Scientist: How can a nanobody cover a greasy patch of helix while also accommodating the acidic side chains around it? That is the problem posed by this site on a bacterial carrier domain-containing protein.

The target is: MEQKIIGIILHEVSELNEQLDHKVAIENGENAGLYGLTGVLDSLGLVTLIVAVEQAIEDELGLAISLADERAMSQKNSPFRTIGTLADYIVKVSQEEA

The starting nanobody is: QVQLQESGGGLVQPGGSLRLSCAASGSISSDDFVGWYRQAPGKQREPVAISISEGNPAYAEPVKGRFTISRDNAQNKVYLQMNSLKPEDTAVYYCWLKRFRSSRHSWGQGTQVTVSS

Folding the sequences together gives this model.
């Protein structure tokens, strides 16, 4: 499941990159920075990505999850820092929503 | 599903101001994300301003300092104050709502803003 989620995130990030001046380094796989100190996304870019990922997870995996949460975004150790941490967070949220 | 209806668009000269309003058919929670996107001809829809939670606004770089998002959850309204308008701001503006703890989000029908002499 986690590898499938990483693949979904990579696809959505590659789509978003077409609109970005400063692109996410998707070649780094799950270590690619998204948000925060080493990330390239601002708050609007992050929201755009997580909404797209929520939809793709529902479409491909049948899971209705919600990632849009100001508290998660504002944490120093945000789950949105990298593709890998986002994937871990999605797994965690999907287990808690069961 | 919440329905969203925008108003306040129109034709304005460069340097002018407009205030967009968005009426929601249901309640807006303080944890919901609400905002404004825009779509210019031949371009993809892009975010303009999002209230990430009540009182926590984020803005696209081209509009910082010129646009202000606000919300009135008691009246189920969202506003966008647009000052110092430029021809580049010409687009259809869409109100947007993303529900907290839900995959659901909603779009308005859009309101045209045209900045031209």
């Amino acid at each position: 499941m986690e590898q499938k989620i990483i693949g979904i995130i990579l696809h959505e990030v590659s789509e978003l990159n077409e609109q970005l001046d400063h692109k996410v380094a998707i070649e780094n796989g799950e270590n690619a920075g998204l948000y925060g100190l080493t990330g390239v996304l601002d708050s609007l870019g992050l929201v755009t990505l997580i909404v797209a990922v929520e939809q793709a997870i529902e479409d491909e995996l049948g899971l209705a999850i919600s990632l849009a949460d100001e508290r998660a975004m504002s944490q120093k150790n945000s789950p949105f820092r990298t593709i890998g941490t986002l994937a871990d967070y999605i797994v965690k949220v999907s287990q808690e929503e069961a | 599903q919440v329905q969203l209806q925008e108003s306040g668009g129109g034709l304005v000269q460069p340097g002018g101001s407009l205030r967009l309003s968005c009426a929601a058919s249901g309640s807006i929670s303080s944890d919901d994300f609400v905002g404004w996107y825009r779509q210019a001809p031949g371009k993809q829809r892009e975010p303009v301003a999002i209230s990430i939670s009540e009182g926590n606004p984020a803005y696209a770089e081209p509009v910082k300092g010129r646009f202000t998002i606000s919300r009135d959850n008691a009246q189920n309204k969202v506003y966008l104050q647009m000052n110092s308008l430029k021809p580049e701001d010409t687009a259809v503006y869409y109100c947007w709502l993303k529900r907290f703890r839900s995959s659901r989000h909603s779009w308005g029908q859009g309101t045209q803003v045209t900045v031209s002499s």

Colleague: Every structure and binding effect we discuss is computed, and none is measured. Residues are numbered sequentially along each chain, without an antibody numbering scheme. Each candidate is made from the best design so far, the parent.

Scientist: Should I prioritize N56M+S103G when choosing which binders to make?

Colleague: No, predicted binding falls sharply. In the parent, Asn56 in CDR2 hydrogen-bonds to target Glu70, and Ser103 in CDR3 to target Glu58. Neither replacement offers an equivalent polar group, but the candidate cannot be placed reliably on the target, so the cause is uncertain.

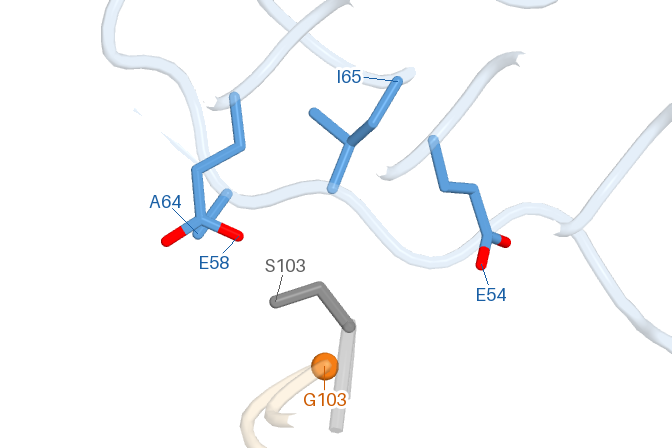
S103G near target Glu54 and Glu58, with the old side chain gray, the new one orange and target residues blue. Throughout, dashed lines are the polar contacts of just the one model drawn; the discussion ignores those that don't recur across predictions.

Scientist: Describe the binding consequence of Y59R+R101F.

Colleague: Decline, and the predicted drop is large. The parent's Tyr59, in CDR2, grazes target Leu44, while its Arg101, in CDR3, makes a backbone hydrogen bond with target Ser66. No trustworthy arrangement emerges for the mutant, and neither mutation can be singled out.

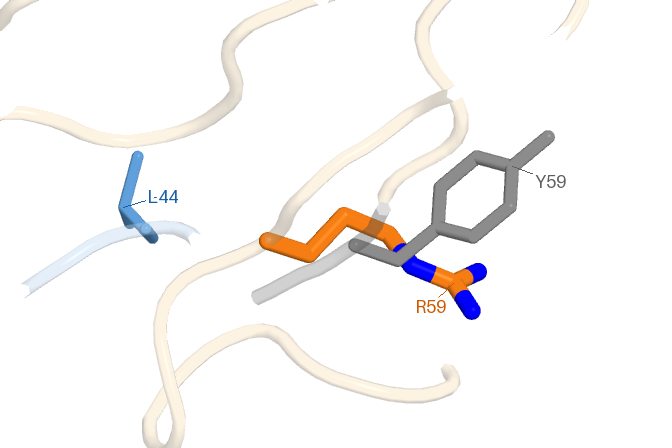
Y59R beside target Leu44.

Scientist: Is binding gained or reduced with N56W?

Colleague: Reduced, by prediction. Tryptophan lies against target Ser43, Val47, Glu70 and Met73, but gives up asparagine's hydrogen bond to Glu70. Binder Phe33, in CDR1, also loses target Asp69 and Met73. The bulk may unsettle the neighboring fit, despite new polar contacts elsewhere.

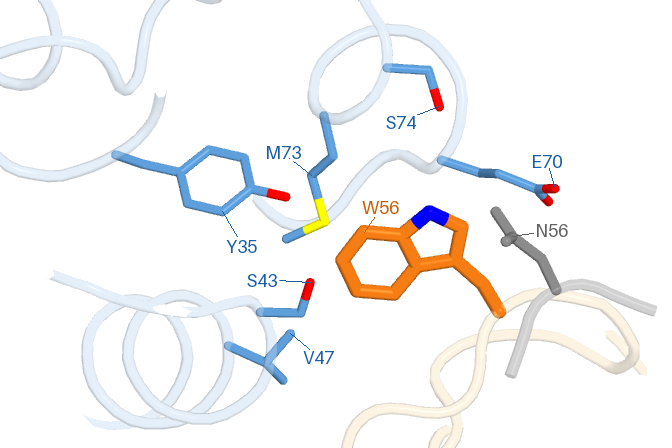
N56W among target Ser43, Val47, Glu70 and Met73.

Scientist: If the binder carried I52K+S103N, would binding get stronger?

Colleague: No, it is expected to weaken greatly. Binder Ile52, in CDR2, rests against target Glu70 and Met73. Lysine brings a charge there, while asparagine alters the group that bonds to target Glu58. Either could hurt, but the modelled complex is too uncertain to tell.

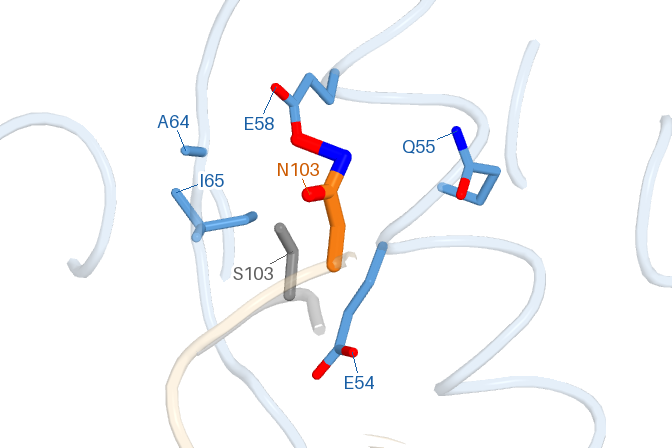
S103N near target Glu54, Gln55 and Glu58.

Scientist: Does F100I+S102Y deserve priority?

Colleague: No, computed binding falls. In CDR3, Phe100 leans on target Asp69, whereas isoleucine finds no lasting partner. Binder Tyr102 only brushes target Glu54 and lacks serine's backbone hydrogen bond to target Ser66. A new salt bridge from binder Arg104 to target Glu58 apparently fails to compensate.

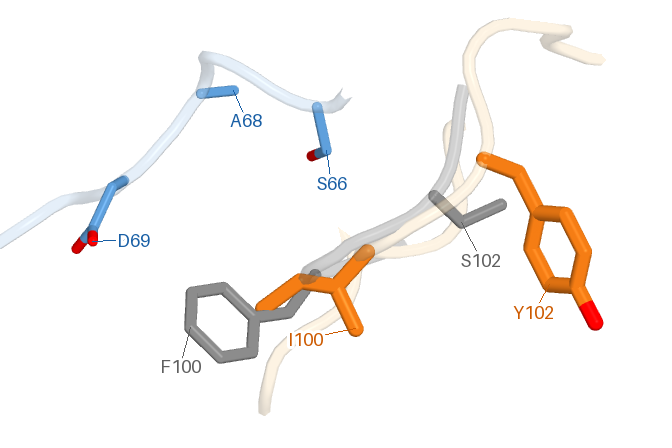
F100I+S102Y with target Ser66, Ala68 and Asp69.

Scientist: What is your verdict on I52L+G55D?

Colleague: Improvement in predicted binding, so this becomes the parent. In CDR2, Leu52 keeps target Glu70 but loses Met73, and Asp55 has no consistent target contact. Binder Phe33 and Asn56 both gain packing against Glu70. Leucine's different branching may let its neighbors settle closer, though the two mutations are not separated.

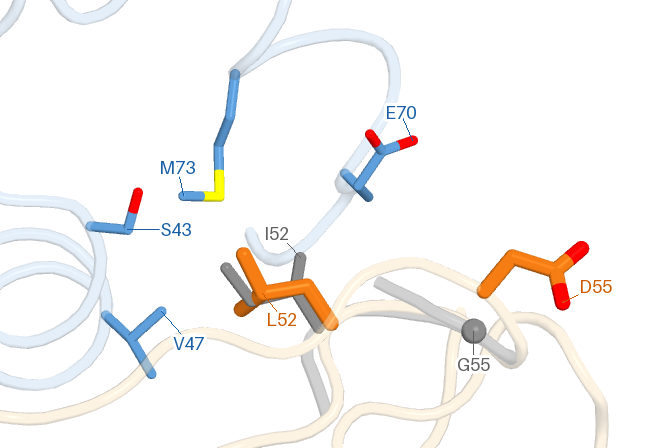
I52L+G55D with target Val47, Glu70 and Met73.

Scientist: Does F100G gain binding or reduce it?

Colleague: It greatly reduces modelled binding. Glycine makes a backbone hydrogen bond to target Ser66, but the ring against target Asp69 is gone, and binder Phe33 loses Asp69 and Glu70. I infer that the two phenylalanines support each other's placement.

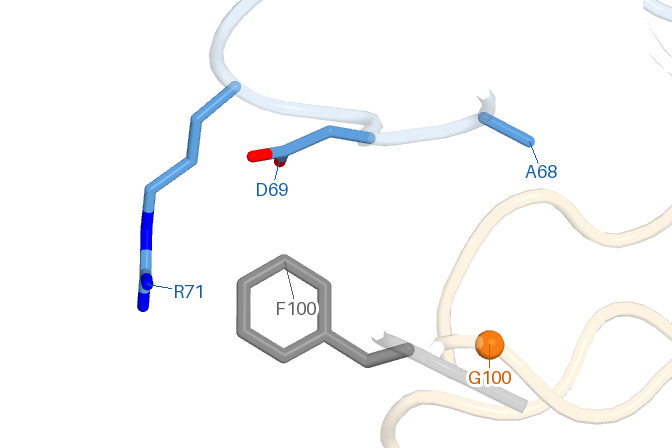
F100G near target Ala68, Asp69 and Arg71.

Scientist: Would the binder hold more tightly with F33M+F100W?

Colleague: No, it is predicted to hold far more weakly. Binder Phe33 spans target Val47, Ala68, Asp69, Glu70 and Met73, while methionine retains only Val47 and Ala68. Binder Trp100 leaves Asp69 and merely skims target Arg71. Staying hydrophobic seems insufficient when both shapes change.

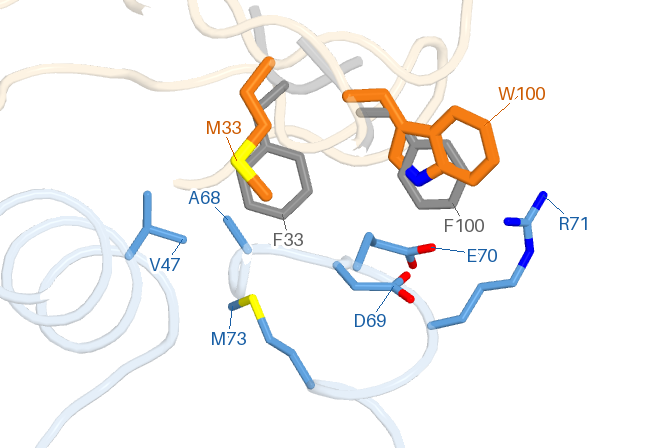
F33M+F100W with target Val47, Ala68, Asp69 and Arg71.

Scientist: Should N56E be high on my list?

Colleague: No, predicted binding drops steeply. Asparagine's amide can donate a hydrogen bond to target Glu70. Glutamate cannot, probably repels that acid, and makes no stable target contact. Binder Phe33 also parts from target Asp69, Glu70 and Met73.

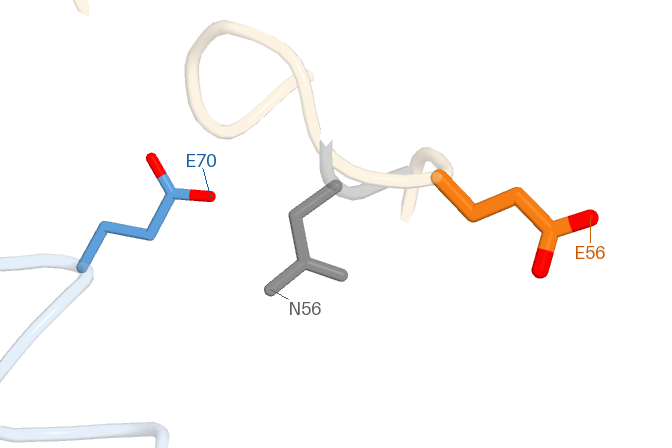
N56E beside target Glu70.

Scientist: Sum up H105Q.

Colleague: Improvement, as computed, and it joins I52L+G55D in the parent. His105 in CDR3 lightly touches target Val51 and Gln55, and glutamine keeps only the faint Val51 contact. Binder Leu52 regains target Met73, but these small shifts do not clearly explain the gain.

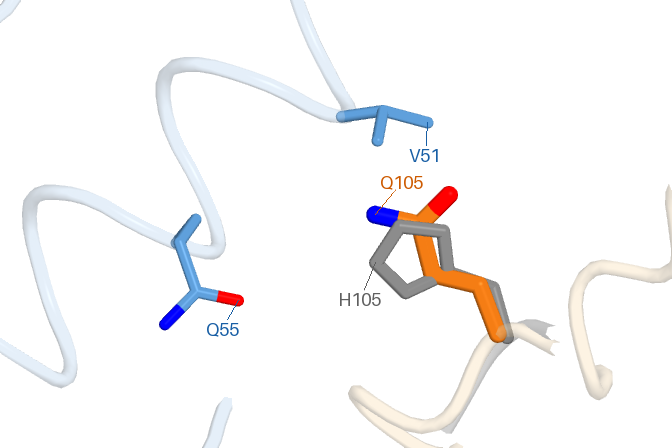
H105Q near target Val51 and Gln55.

Scientist: Is binding gained or reduced with F100L?

Colleague: Reduced, in the prediction. Leucine still sits against target Asp69, so the contacts alone give no explanation. A flat ring may cover this loop better than a branched side chain does.

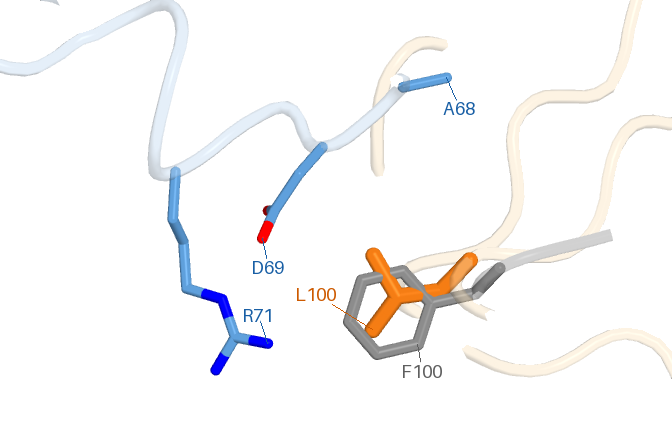
F100L with target Ala68, Asp69 and Arg71.

Scientist: If the binder carried R101K, would binding strengthen?

Colleague: No, expected binding stays about the same, and the parent keeps arginine. Both residues hydrogen-bond to target Ser66 through the backbone, which plausibly explains why another long, positive side chain is tolerated.

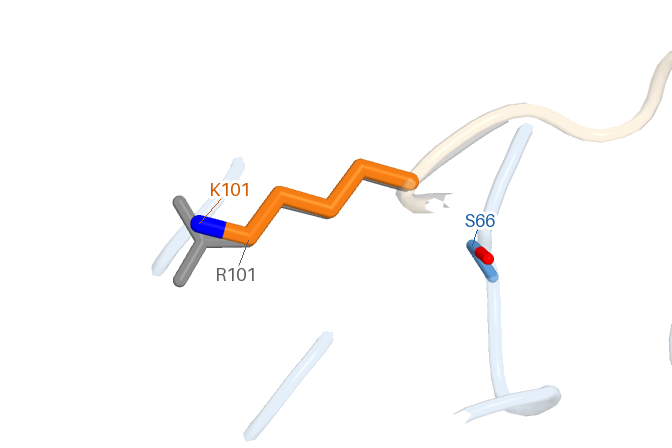
R101K beside target Ser66.

Scientist: Should I prioritize F100I+S102R?

Colleague: No, modelled binding falls. Binder Arg102 preserves the backbone bond to target Ser66, but Ile100 trades the ring's packing against target Asp69 for glancing contacts. Binder Arg101 also ends up near target Arg71, so looser packing and charge repulsion may both contribute.

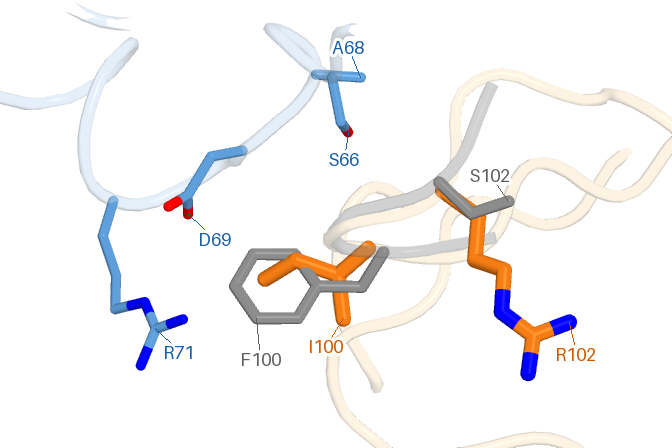
F100I+S102R with target Ser66, Asp69 and Arg71.

Scientist: Which word describes the effect of S53E?

Colleague: Decline, predicted to be severe. Ser53 in CDR2 nestles against target Glu70. Glutamate keeps that contact and forms a salt bridge with target Arg71, but sits close to the negative Asp69 and Glu70. Binder Phe33 and Leu52 both lose target Met73. Repulsion and lost packing probably outweigh the bridge.

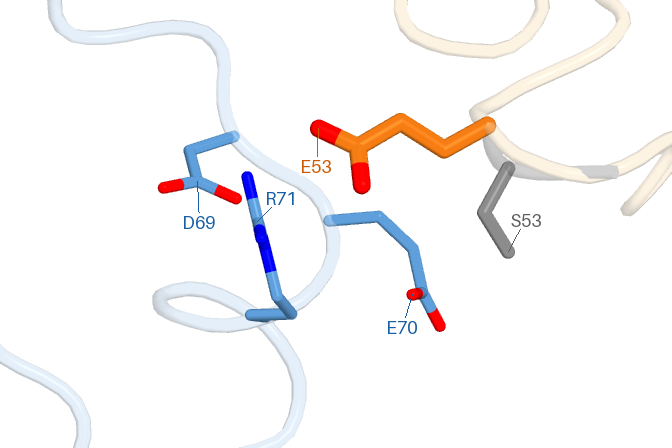
S53E among target Asp69, Glu70 and Arg71.

Scientist: With F33L+F100S, is binding gained or reduced?

Colleague: Much reduced, according to the prediction. Binder Leu33 only grazes target Val47, Val51 and Ala68, in place of phenylalanine's broad contact. Binder Ser100 makes a backbone bond to target Ser66 but gives up Asp69. Removing both rings likely leaves this surface poorly covered.

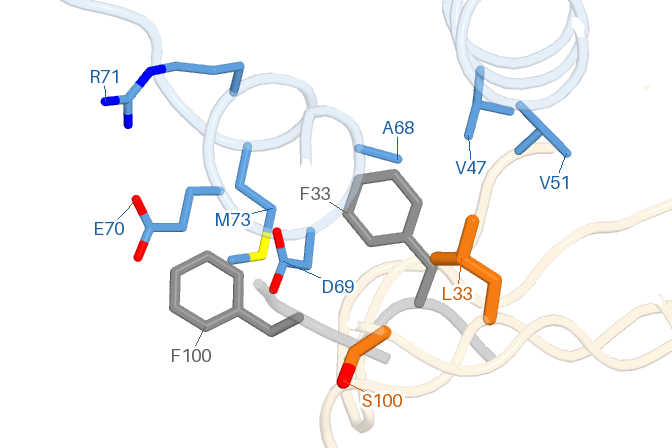
F33L+F100S with target Val47, Val51, Ala68 and Asp69.

Scientist: Would A58M make binding stronger?

Colleague: No, computed binding becomes far weaker. Ala58 in CDR2 meets target Leu44, and methionine reaches Ser43 and Val47 as well. The framework gains contacts too, yet binder Phe33 loses target Asp69, Glu70 and Met73. The longer side chain may act as a wedge that tilts the binder.

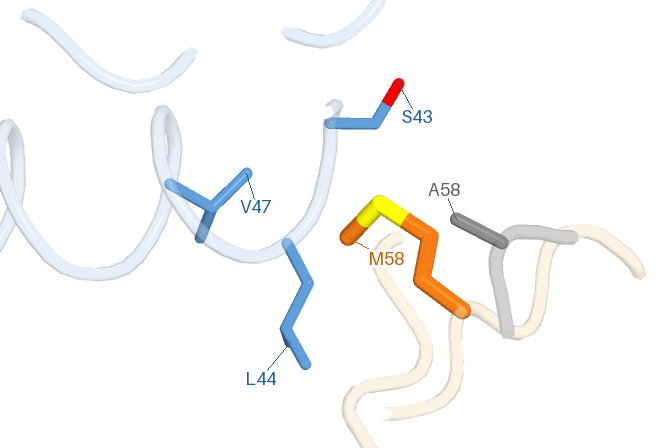
A58M near target Ser43, Leu44 and Val47.

Scientist: Which design comes out best overall?

Colleague: The one carrying I52L+G55D+H105Q. Its predicted binding is far better than the starting nanobody's, with moderate confidence in the modelled interface.

Its sequence is: QVQLQESGGGLVQPGGSLRLSCAASGSISSDDFVGWYRQAPGKQREPVAISLSEDNPAYAEPVKGRFTISRDNAQNKVYLQMNSLKPEDTAVYYCWLKRFRSSRQSWGQGTQVTVSS

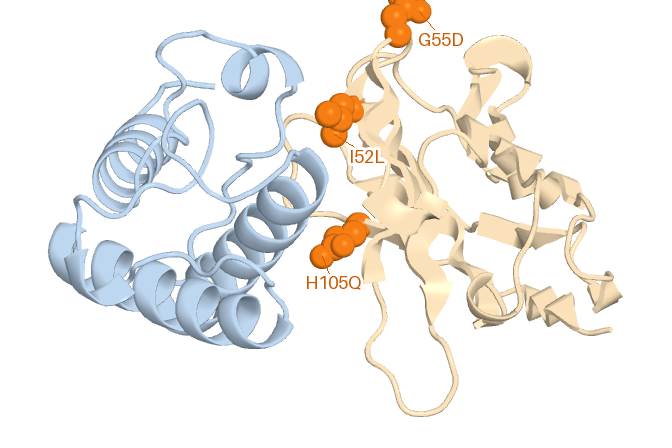
The final complex, with the target pale blue, the binder pale orange and the I52L+G55D+H105Q side chains as orange spheres.

Scientist: So what does this target want from a binder?

Colleague: The predictions favor phenylalanine at binder positions 33 and 100, together covering target Val47, Ala68, Asp69, Glu70 and Met73. The case for Phe100 is more direct, since Phe33 never changes alone. The binder's nonpolar Pro47, Ile50, Trp96 and small Ala58 cover the helical patch of target Leu44, Val47 and Val51.

Around that core, they favor small, neutral, polar side chains, the binder's Ser53 and Asn56, beside target Glu70. The best model also pairs binder Lys98 with target Glu54, binder Asp31 with target Arg71, and binder Gln44 with target Gln19, while the CDR3 backbone at 101 and 102 bonds to target Ser66. In the binder, Leu52 with Asp55 is favored as a pair, as is Gln105 on its own.

They disfavor acids at binder positions 53 and 56, bulk at 56 and 58, and replacing the phenylalanines. Here, extra contacts tend to be a poor trade when Phe33 loses its own.